Researcher: The surface this antibody Fv covers is a mix of short helices and loops, dotted with lysines, on an Spx/MgsR family transcriptional regulator from Helicobacter.

The target sequence is: MKKCAKIYGIRNCGSVQKALKFLELANVRYDFIDFKLNPPSQADITRWCEIFGIESLLNSKGMTYKKLGLGKQNLNLEDKLKQIEQHPTLIKRPIIEIYETLDTKQPKEFLIGFDETKYKATFSDS

The starting heavy and light variable domains are: VH: QVQLQQSGAELVRPGTSVKMSCKAAGYSFDDYWLGWIKQRPGHGLEWIGDIEPFDGITNYNEKFKVKATLTADTSSVTAYMQLSSLTSEDSAIYYCTRYEQSGLQYWGQGTLVTVSA VL: DIVMTQSPSSLAMSVGQKVTLSCKSSQSLFDENDGEDLLAWYQQKPGQSPKMLVYFASTRASGVPDRFIGSGSGTDFTLTISSVQAEDLADYFCQQDAGTSTTFGAGTKLELK

In silico complex, binder last:
């Protein structure tokens, strides 16, 4: 059975487009979850923070982080998570949840950002 | 390649409004903030504000908060600025720019607004 | 708001001379996230849009000649043109982008004799 995926992000984002192109060429079945149409819930954000850590999840090098002045506010973890819920562009993109089969209810593997080497390693044994 | 194509020059009367456009090409429009810069002869460059096209979040210079309204339309890949209650002090060239972490690498060609009675 | 003070306001030079332009900010421009001073220099020739010459205080933008040298840190910054060329006739602006707002210096007009 081939792995399948949920990929979260913003469709016009360059790293998301690279990830989608990779999944298409690798014949990976996926559902794309657009943050604009389906903003992540606080539960989603908390789950991803537990998986990736806040420093990996938060796009602190991005323009939204800079323009909102978040680096100057001495935010604790709870405040950072609230900011991410209010401003999904703070999330490092894409986030990929990987399922062993179409019938699997819980993801087994997780990716954040586009990294072709990691993608090849993750999807090559399907 | 990144391109910002601005709408043409405007000759307008005092007390009216004007809306200008900045059409983007060659990059992921939703990923970058777009800024607007005013330039009058002898007054240098003034930042008006910027917009994040994904959410429509805006960040205004307080001086321009009542004067300018920034919007973005992701379906047409175009940002807009409306200037209200025009006076002769609004006669200027207005640039759109794309924000980079490094600075303002990409600029539109400018829109000349002339406010004349 | 961070106030940007440029000097001199204008300068007349001969081809081949060294030019030094000063830009001072009312606050430090150092950004902890980038590890850089968020200061850029722009050149604007008559009838044209501004062109970025230097970013992060000292990093030359792509395609910019080696004679344009940015230096400084914190609150004191310099743009040096090591050997002025005829095509360098322009206005020069510094810009801070260290806060939620951005501001420009008043500019330096470079004229050639």
């Amino acid at each position: 059975m081939k792995k399948c995926a949920k990929i979260y992000g913003i469709r016009n984002c360059g790293s998301v487009q690279k990830a989608l192109k990779f999944l298409e060429l690798a014949n990976v079945r996926y559902d794309f979850i657009d943050f604009k149409l389906n903003p992540p819930s606080q539960a989603d954000i908390t789950r991803w923070c537990e998986i990736f850590g806040i420093e990996s999840l938060l796009n602190s090098k991005g323009m939204t982080y800079k323009k909102l002045g978040l680096g100057k506010q001495n935010l604790n973890l709870e405040d950072k998570l609230k900011q991410i819920e209010q401003h999904p562009t703070l999330i490092k993109r894409p986030i990929i949840e990987i399922y062993e089969t179409l019938d699997t209810k819980q993801p087994k593997e997780f990716l954040i950002g586009f990294d072709e080497t990691k993608y090849k390693a993750t999807f090559s044994d399907s | 390649q990144v391109q910002l194509q601005q709408s043409g020059a405007e000759l307008v009367r005092p007390g009216t409004s004007v809306k200008m456009s900045c059409k983007a090409a060659g990059y992921s429009f939703d990923d970058y903030w777009l800024g607007w810069i005013k330039q009058r002869p002898g007054h240098g460059l003034e930042w008006i504000g910027d917009i994040e096209p994904f959410d429509g979040i805006t960040n205004y210079n307080e001086k321009f908060k009542v004067k300018a309204t920034l919007t973005a339309d992701t379906s047409s890949v175009t940002a807009y600025m409306q200037l209200s209650s025009l006076t002769s002090e609004d006669s200027a060239i207005y640039y759109c720019t794309r924000y980079e972490q490094s600075g303002l690498q990409y600029w539109g060609q400018g829109t000349l607004v002339t406010v004349s009675a | 708001d961070i106030v940007m003070t440029q000097s001199p306001s204008s300068l007349a030079m001969s081809v081949g001379q060294k030019v030094t332009l000063s830009c001072k900010s009312s606050q430090s421009l150092f950004d902890e996230n980038d590890g850089e001073d968020l200061l850029a220099w722009y050149q604007q020739k008559p009838g044209q849009s501004p062109k970025m010459l230097v970013y992060f205080a000292s990093t030359r933008a792509s395609g910019v000649p080696d004679r344009f040298i940015g230096s400084g840190s914190g609150t004191d910054f310099t743009l040096t043109i090591s050997s002025v060329q005829a095509e360098d006739l322009a206005d020069y602006f510094c810009q801070q982008d260290a806060g939620t707002s951005t501001t420009f210096g008043a500019g330096t007009k470079l004229e050639l004799k």

What holds them together?

Modeller: Every structure and binding effect here is computed, and none is measured. Numbering runs sequentially along each chain; residues marked heavy or light are the binder's, and the rest are the target's. Heavy Trp33, Asp50 and Tyr99 gather around Lys67, heavy Phe54 lies against a largely nonpolar patch, and light Asp97 pairs with Lys66 and Lys67.

Researcher: The first step is heavy D55P in CDR-H2, where the aspartate just grazes Gln86, His87 and Pro88. I only have budget for variants that improve binding. Does it qualify?

Modeller: It doesn't; predicted binding goes down, and no reliable pose emerges. Little direct contact is at stake, so proline may be distorting the loop that carries heavy Phe54.

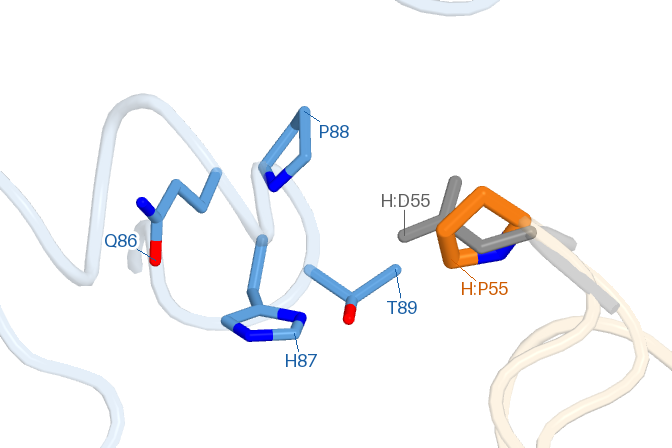
Heavy D55P near Gln86, His87, Pro88 and Thr89, with the old side chain gray, the new one orange and target residues blue. Here and below, any dashes link polar atoms that lie close in one sampled model; some don't hold up in repeat predictions, and the text doesn't count them.

Researcher: Light Ala98, in CDR-L3, hydrogen-bonds to Lys72 through its backbone. Does A98W help or hurt?

Modeller: It helps in the prediction, and this becomes the best design so far. The tryptophan rests against Lys72, probably giving the lysine's long hydrocarbon stem a surface that alanine cannot. Elsewhere, light Asp31 gains a salt bridge to Lys72, while light Asn33 and heavy Asn59 hydrogen-bond to the backbones of Ser60 and Lys67, respectively.

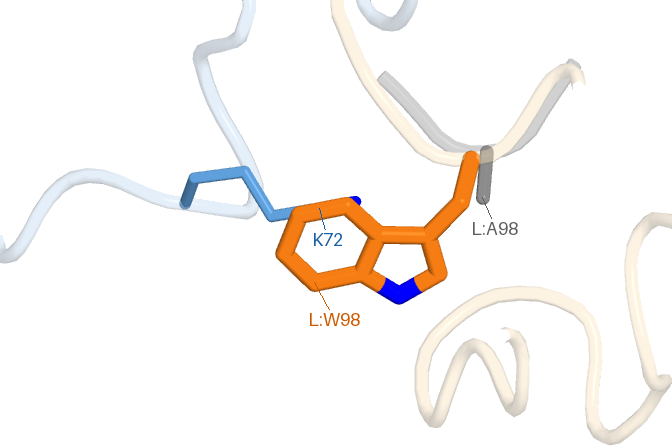
Light A98W beside Lys72.

Researcher: Next is heavy F54N with light D31N/D34S/D97M. Heavy Phe54 contacts Ile10, Phe35, Lys36, Pro88 and Thr89. Light Asp31 pairs with Lys72, light Asp97 with Lys66, and light Asp34 brushes Lys61. How does affinity change?

Modeller: It is predicted to fall sharply, and the binder cannot be placed with confidence. Losing an aromatic ring and two salt bridges could explain that, though no single replacement can be blamed.

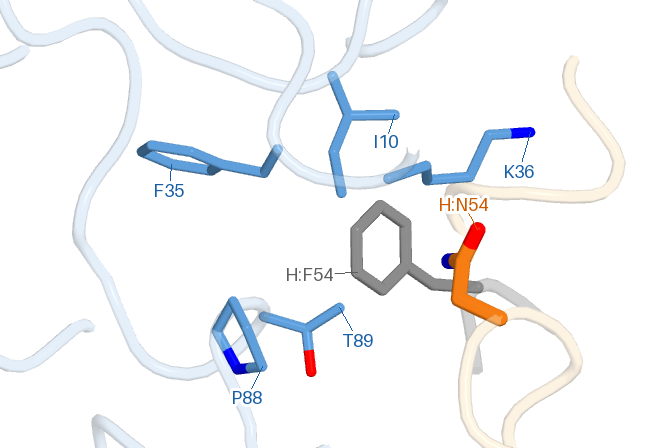
Heavy F54N with Ile10, Phe35, Lys36, Pro88 and Thr89.

Researcher: Light Trp98 leans on Lys72. Would W98Y earn a place in my budget?

Modeller: It wouldn't; computed binding is about flat, so tryptophan stays. Tyrosine also lies against Lys72 and adds a hydrogen bond from its backbone. Either aromatic ring seems to serve.

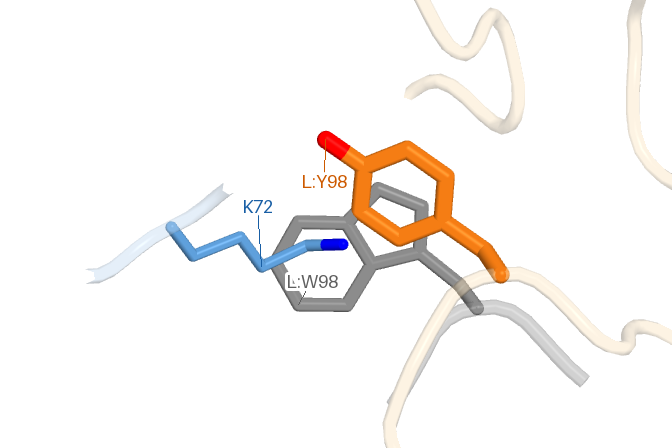
Light W98Y next to Lys72.

Researcher: Take heavy D30L/D50Q/Y99I with light N33D. Heavy Asp30 touches Ile10, heavy Asp50 forms a salt bridge with Lys67, and heavy Tyr99 contacts Met63 and hydrogen-bonds to Lys67. Light Asn33 bonds to Ser60 and Lys61. Help or hurt?

Modeller: It hurts badly in the model, leaving no trustworthy pose. Stripping Lys67 of both a countercharge and an aromatic partner is a plausible cause, but the other replacements may contribute.

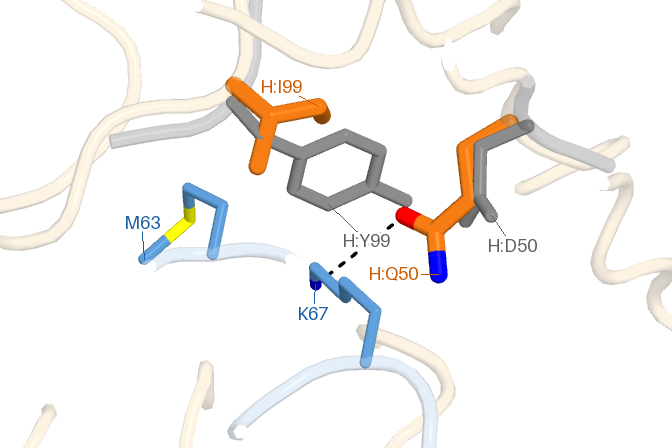
Heavy Y99I/D50Q around Met63 and Lys67.

Researcher: Heavy Trp33, in CDR-H1, covers Met63, Thr64 and Lys67 and hydrogen-bonds to Thr64. What does W33D do to affinity?

Modeller: It probably lowers it a great deal; the predicted complex is no longer well defined. An acid near lysine sounds attractive, but a small charged group presumably cannot replace a broad ring against this helix.

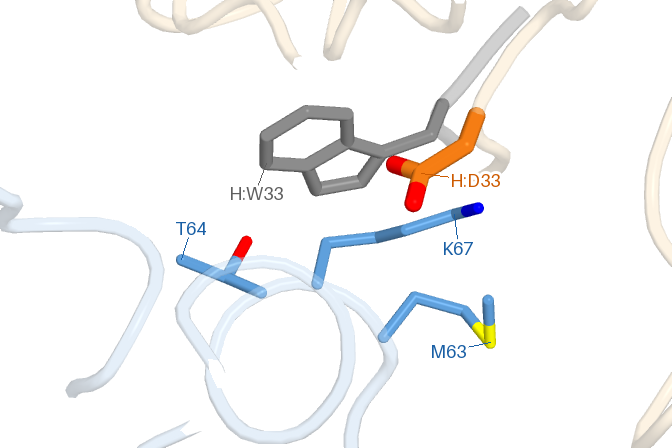
Heavy W33D laid onto the earlier design's pose, with Met63, Thr64 and Lys67.

Researcher: Heavy Asp31 touches Cys13 and forms a salt bridge with Arg93. Does D31S qualify as an improvement?

Modeller: It doesn't; predicted binding is essentially level. Serine only skims Ile10 and Cys13, so the salt bridge appears to be worth little, as is common when water competes for the charges.

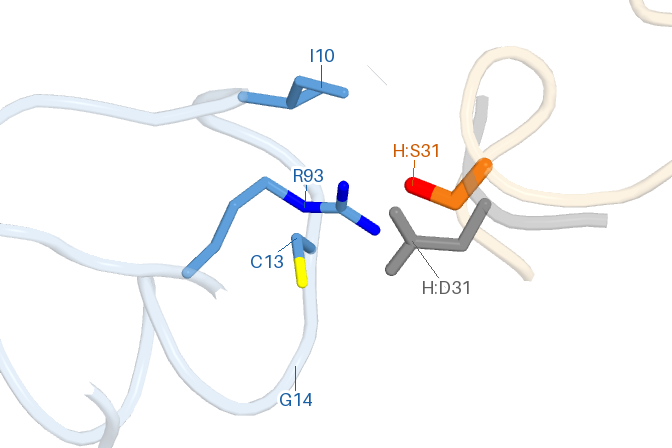
Heavy D31S near Ile10, Cys13, Gly14 and Arg93.

Researcher: And removing that side chain from Cys13 and Arg93 altogether, does heavy D31G help or hurt?

Modeller: Neither, by the prediction. Glycine makes no lasting contact. Heavy Glu52 loses its packing on Thr89 and heavy Thr74 its hydrogen bond to Lys36, while light Asn33 settles against Ser60. The aspartate again looks dispensable, though it stays.

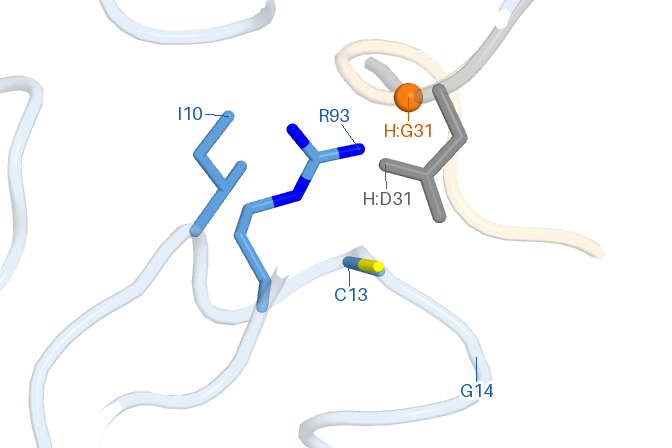
Heavy D31G with Ile10, Cys13, Gly14 and Arg93.

Researcher: Light Thr100, in CDR-L3, makes only glancing contact with Lys66 through Gly69. How does T100P change affinity?

Modeller: The model suggests it leaves it about unchanged, so threonine remains. Proline fits against Lys67, but that small contact seems to add little here.

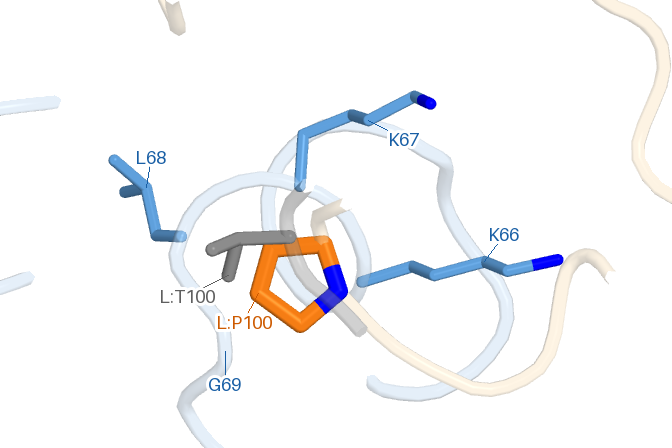
Light T100P beside Lys66, Lys67, Leu68 and Gly69.

Researcher: Heavy Gln101, in CDR-H3, hydrogen-bonds to the backbone of Lys61. Is Q101N worth paying for?

Modeller: No; expected binding is roughly flat. The shorter asparagine has no persistent contact, and heavy Asp50 loses its packing against Lys67. The glutamine's hydrogen bond apparently contributes little.

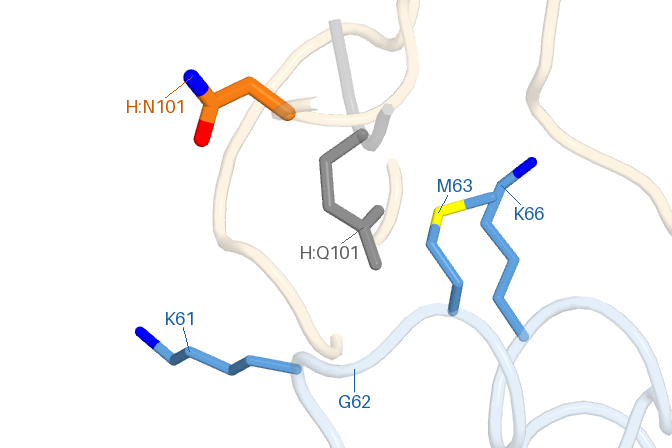
Heavy Q101N near Lys61, Gly62, Met63 and Lys66.

Researcher: Now heavy D50L/E52Q/F54L/Y99V. Heavy Asp50 and Tyr99 hold Lys67, the tyrosine also touching Met63. Heavy Glu52 hydrogen-bonds to Thr89, and heavy Phe54 sits in the patch around Ile10 and Phe35. Does this help or hurt?

Modeller: It hurts predicted binding, and the pose becomes uncertain. Smaller aliphatic groups may fill the space of the two rings poorly, and leucine cannot balance the charge of Lys67. These effects can't be separated.

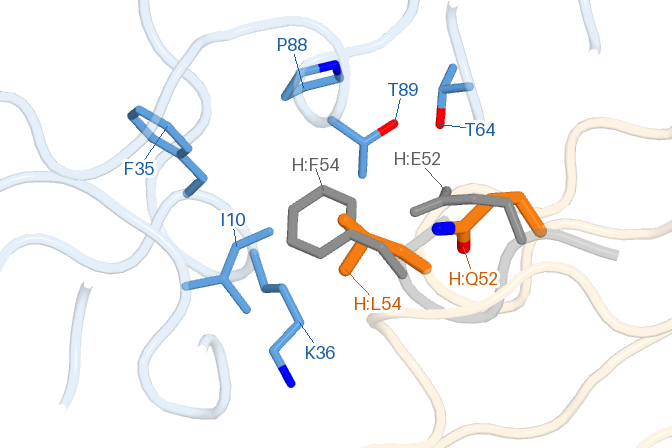
Heavy F54L/E52Q with Ile10, Phe35, Lys36, Thr64, Pro88 and Thr89.

Researcher: Light Asp31, in CDR-L1, has that salt bridge to Lys72. What happens to affinity with D31L?

Modeller: It probably drops, going by the model. Leucine finds no stable contact, and light Asn33 loses its hydrogen bonds to Ser60 and Lys61. This aspartate may both pair with the lysine and help position its loop.

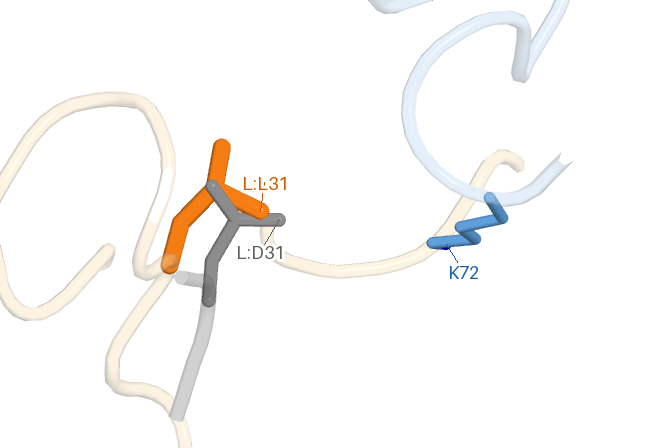
Light D31L near Lys72.

Researcher: Consider heavy D30E/Y99A with light D97P/W98E. Heavy Asp30 touches Ile10, heavy Tyr99 contacts Met63 and Lys67, light Asp97 grips Lys66, and light Trp98 lies on Lys72. Does it make my budget?

Modeller: It doesn't; computed binding goes far down, with no dependable pose. Three lysines lose partners together, and proline may reshape CDR-L3. Any benefit from a new acid near Lys72 is hidden.

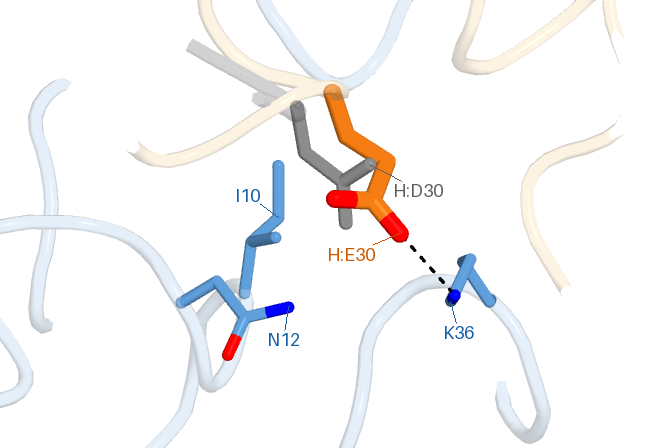
Heavy D30E beside Ile10, Asn12 and Lys36.

Researcher: Back to heavy Trp33, with its packing on Met63, Thr64 and Lys67 and its hydrogen bond to Thr64. Does W33F help or hurt?

Modeller: Neither, as modelled, and tryptophan stays. Phenylalanine covers the same residues without the hydrogen bond, though heavy Glu52 stops packing against Thr89. Set beside the aspartate result, this suggests the ring matters more than the bond.

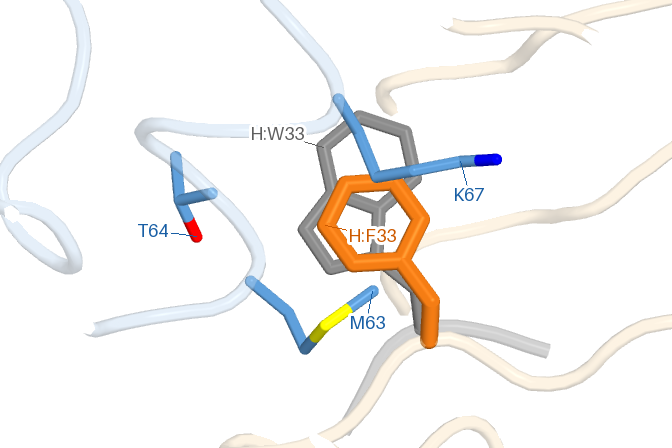
Heavy W33F with Met63, Thr64 and Lys67.

Researcher: Heavy Ser28, in CDR-H1, touches Cys13 and hydrogen-bonds to the backbones of Asn12 and Cys13. How does S28F change affinity?

Modeller: It is predicted to raise it greatly, making this the best design so far. The ring spreads over Asn12, Cys13, Gly14 and Gln17, where a loop enters a helix, and the extra buried surface likely outweighs serine's bonds. Heavy Asp30 now touches Asn12 and heavy Asp31 bonds to the Gly14 backbone, while hydrogen bonds from heavy Thr74 to Lys36 and heavy Tyr99 to Lys67 drop out.

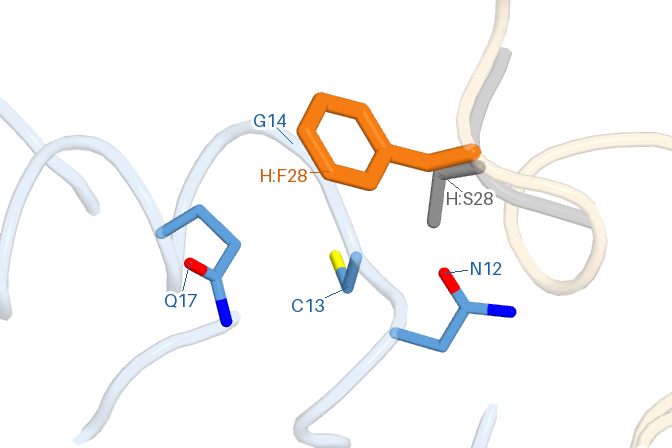
Heavy S28F with Asn12, Cys13, Gly14 and Gln17.

Researcher: Next comes heavy D55S/Q101K with light D34W/T100P. Heavy Asp55 grazes Gln86 through Pro88, and heavy Gln101 bonds to Lys61 and touches Met63. Light Asp34 brushes Lys61, and light Thr100 now has a backbone hydrogen bond to Lys67. Does this set qualify for my budget?

Modeller: It qualifies; predicted binding goes up a lot, and all four replacements carry forward. Light Trp34 lies across Lys61, Met63 and Lys66 and hydrogen-bonds to the Lys61 backbone. Light Pro100 keeps the bond to Lys67 and adds packing, while heavy Ser55 and Lys101 make little or no contact. Heavy Glu52 gains hydrogen bonds to Thr64 and Thr89, and light Gly99 one to Lys66; heavy Phe54 leaves Pro88, and light Trp98 loses a backbone bond to Lys72. The new tryptophan is a tempting explanation, especially as proline alone changed little earlier, but no variant isolates it.

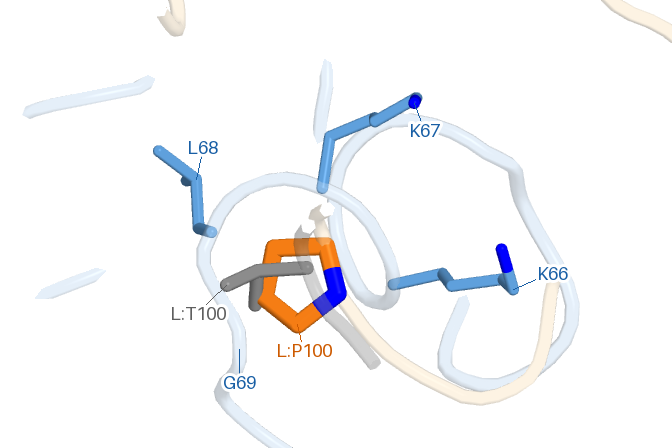
Light T100P with Lys66, Lys67, Leu68 and Gly69.

Researcher: What about heavy D30E/D31N/N59S/E100L? On the heavy chain, Asp30 contacts Ile10 and Asn12, Asp31 touches Cys13 and bonds to Gly14, Asn59 bonds to the Lys67 backbone, and Glu100 skims Met63. Help or hurt?

Modeller: It hurts heavily in the prediction. Heavy Glu30 and Asn31 both hydrogen-bond to Asn12, but heavy Phe28 loses Cys13, Gly14 and Gln17. Heavy Ser59 hardly reaches Lys67, and heavy Leu100 still only skims Met63. A shift in CDR-H1 that unseats the ring could be responsible, though the blame can't be assigned to one replacement.

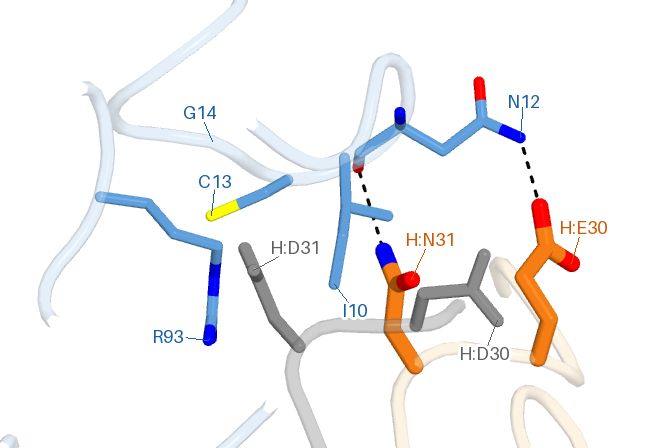
Heavy D31N/D30E near Ile10, Asn12, Cys13, Gly14 and Arg93.

Researcher: Which design comes out best overall?

Modeller: The one carrying heavy S28F/D55S/Q101K and light D34W/A98W/T100P. It has a confidently modelled interface and is predicted to bind far better than the start.

Its sequences are: VH: QVQLQQSGAELVRPGTSVKMSCKAAGYFFDDYWLGWIKQRPGHGLEWIGDIEPFSGITNYNEKFKVKATLTADTSSVTAYMQLSSLTSEDSAIYYCTRYEKSGLQYWGQGTLVTVSA VL: DIVMTQSPSSLAMSVGQKVTLSCKSSQSLFDENWGEDLLAWYQQKPGQSPKMLVYFASTRASGVPDRFIGSGSGTDFTLTISSVQAEDLADYFCQQDWGPSTTFGAGTKLELK

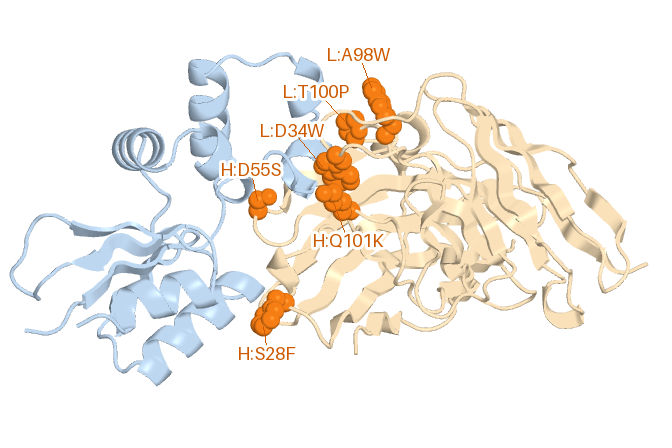
The whole final complex, with the target pale blue, the binder pale orange and the side chains that differ from the start as orange spheres.

Researcher: So what does this target want from a binder?

Modeller: The predictions favor aromatic rings laid over its surface, with acids placed beside its lysines. The clearest cases are phenylalanine at heavy 28 over Asn12 through Gly14 and Gln17, tryptophan or phenylalanine at heavy 33 against Met63, Thr64 and Lys67, and tryptophan or tyrosine at light 98 on Lys72. Aspartate at light 31 suits Lys72 too.

Light Trp34, heavy Phe54 and Tyr99, and the salt bridges from heavy Asp50 to Lys67 and light Asp97 to Lys66 also look worth keeping, though their evidence comes only from combined replacements. Heavy 31 and 101 seem more tolerant, but changes around heavy 30 and 31 need care once heavy Phe28 is in place.

The predictions argue against proline at heavy 55, swapping interface rings for small or charged side chains, and removing the acids that pair with lysines.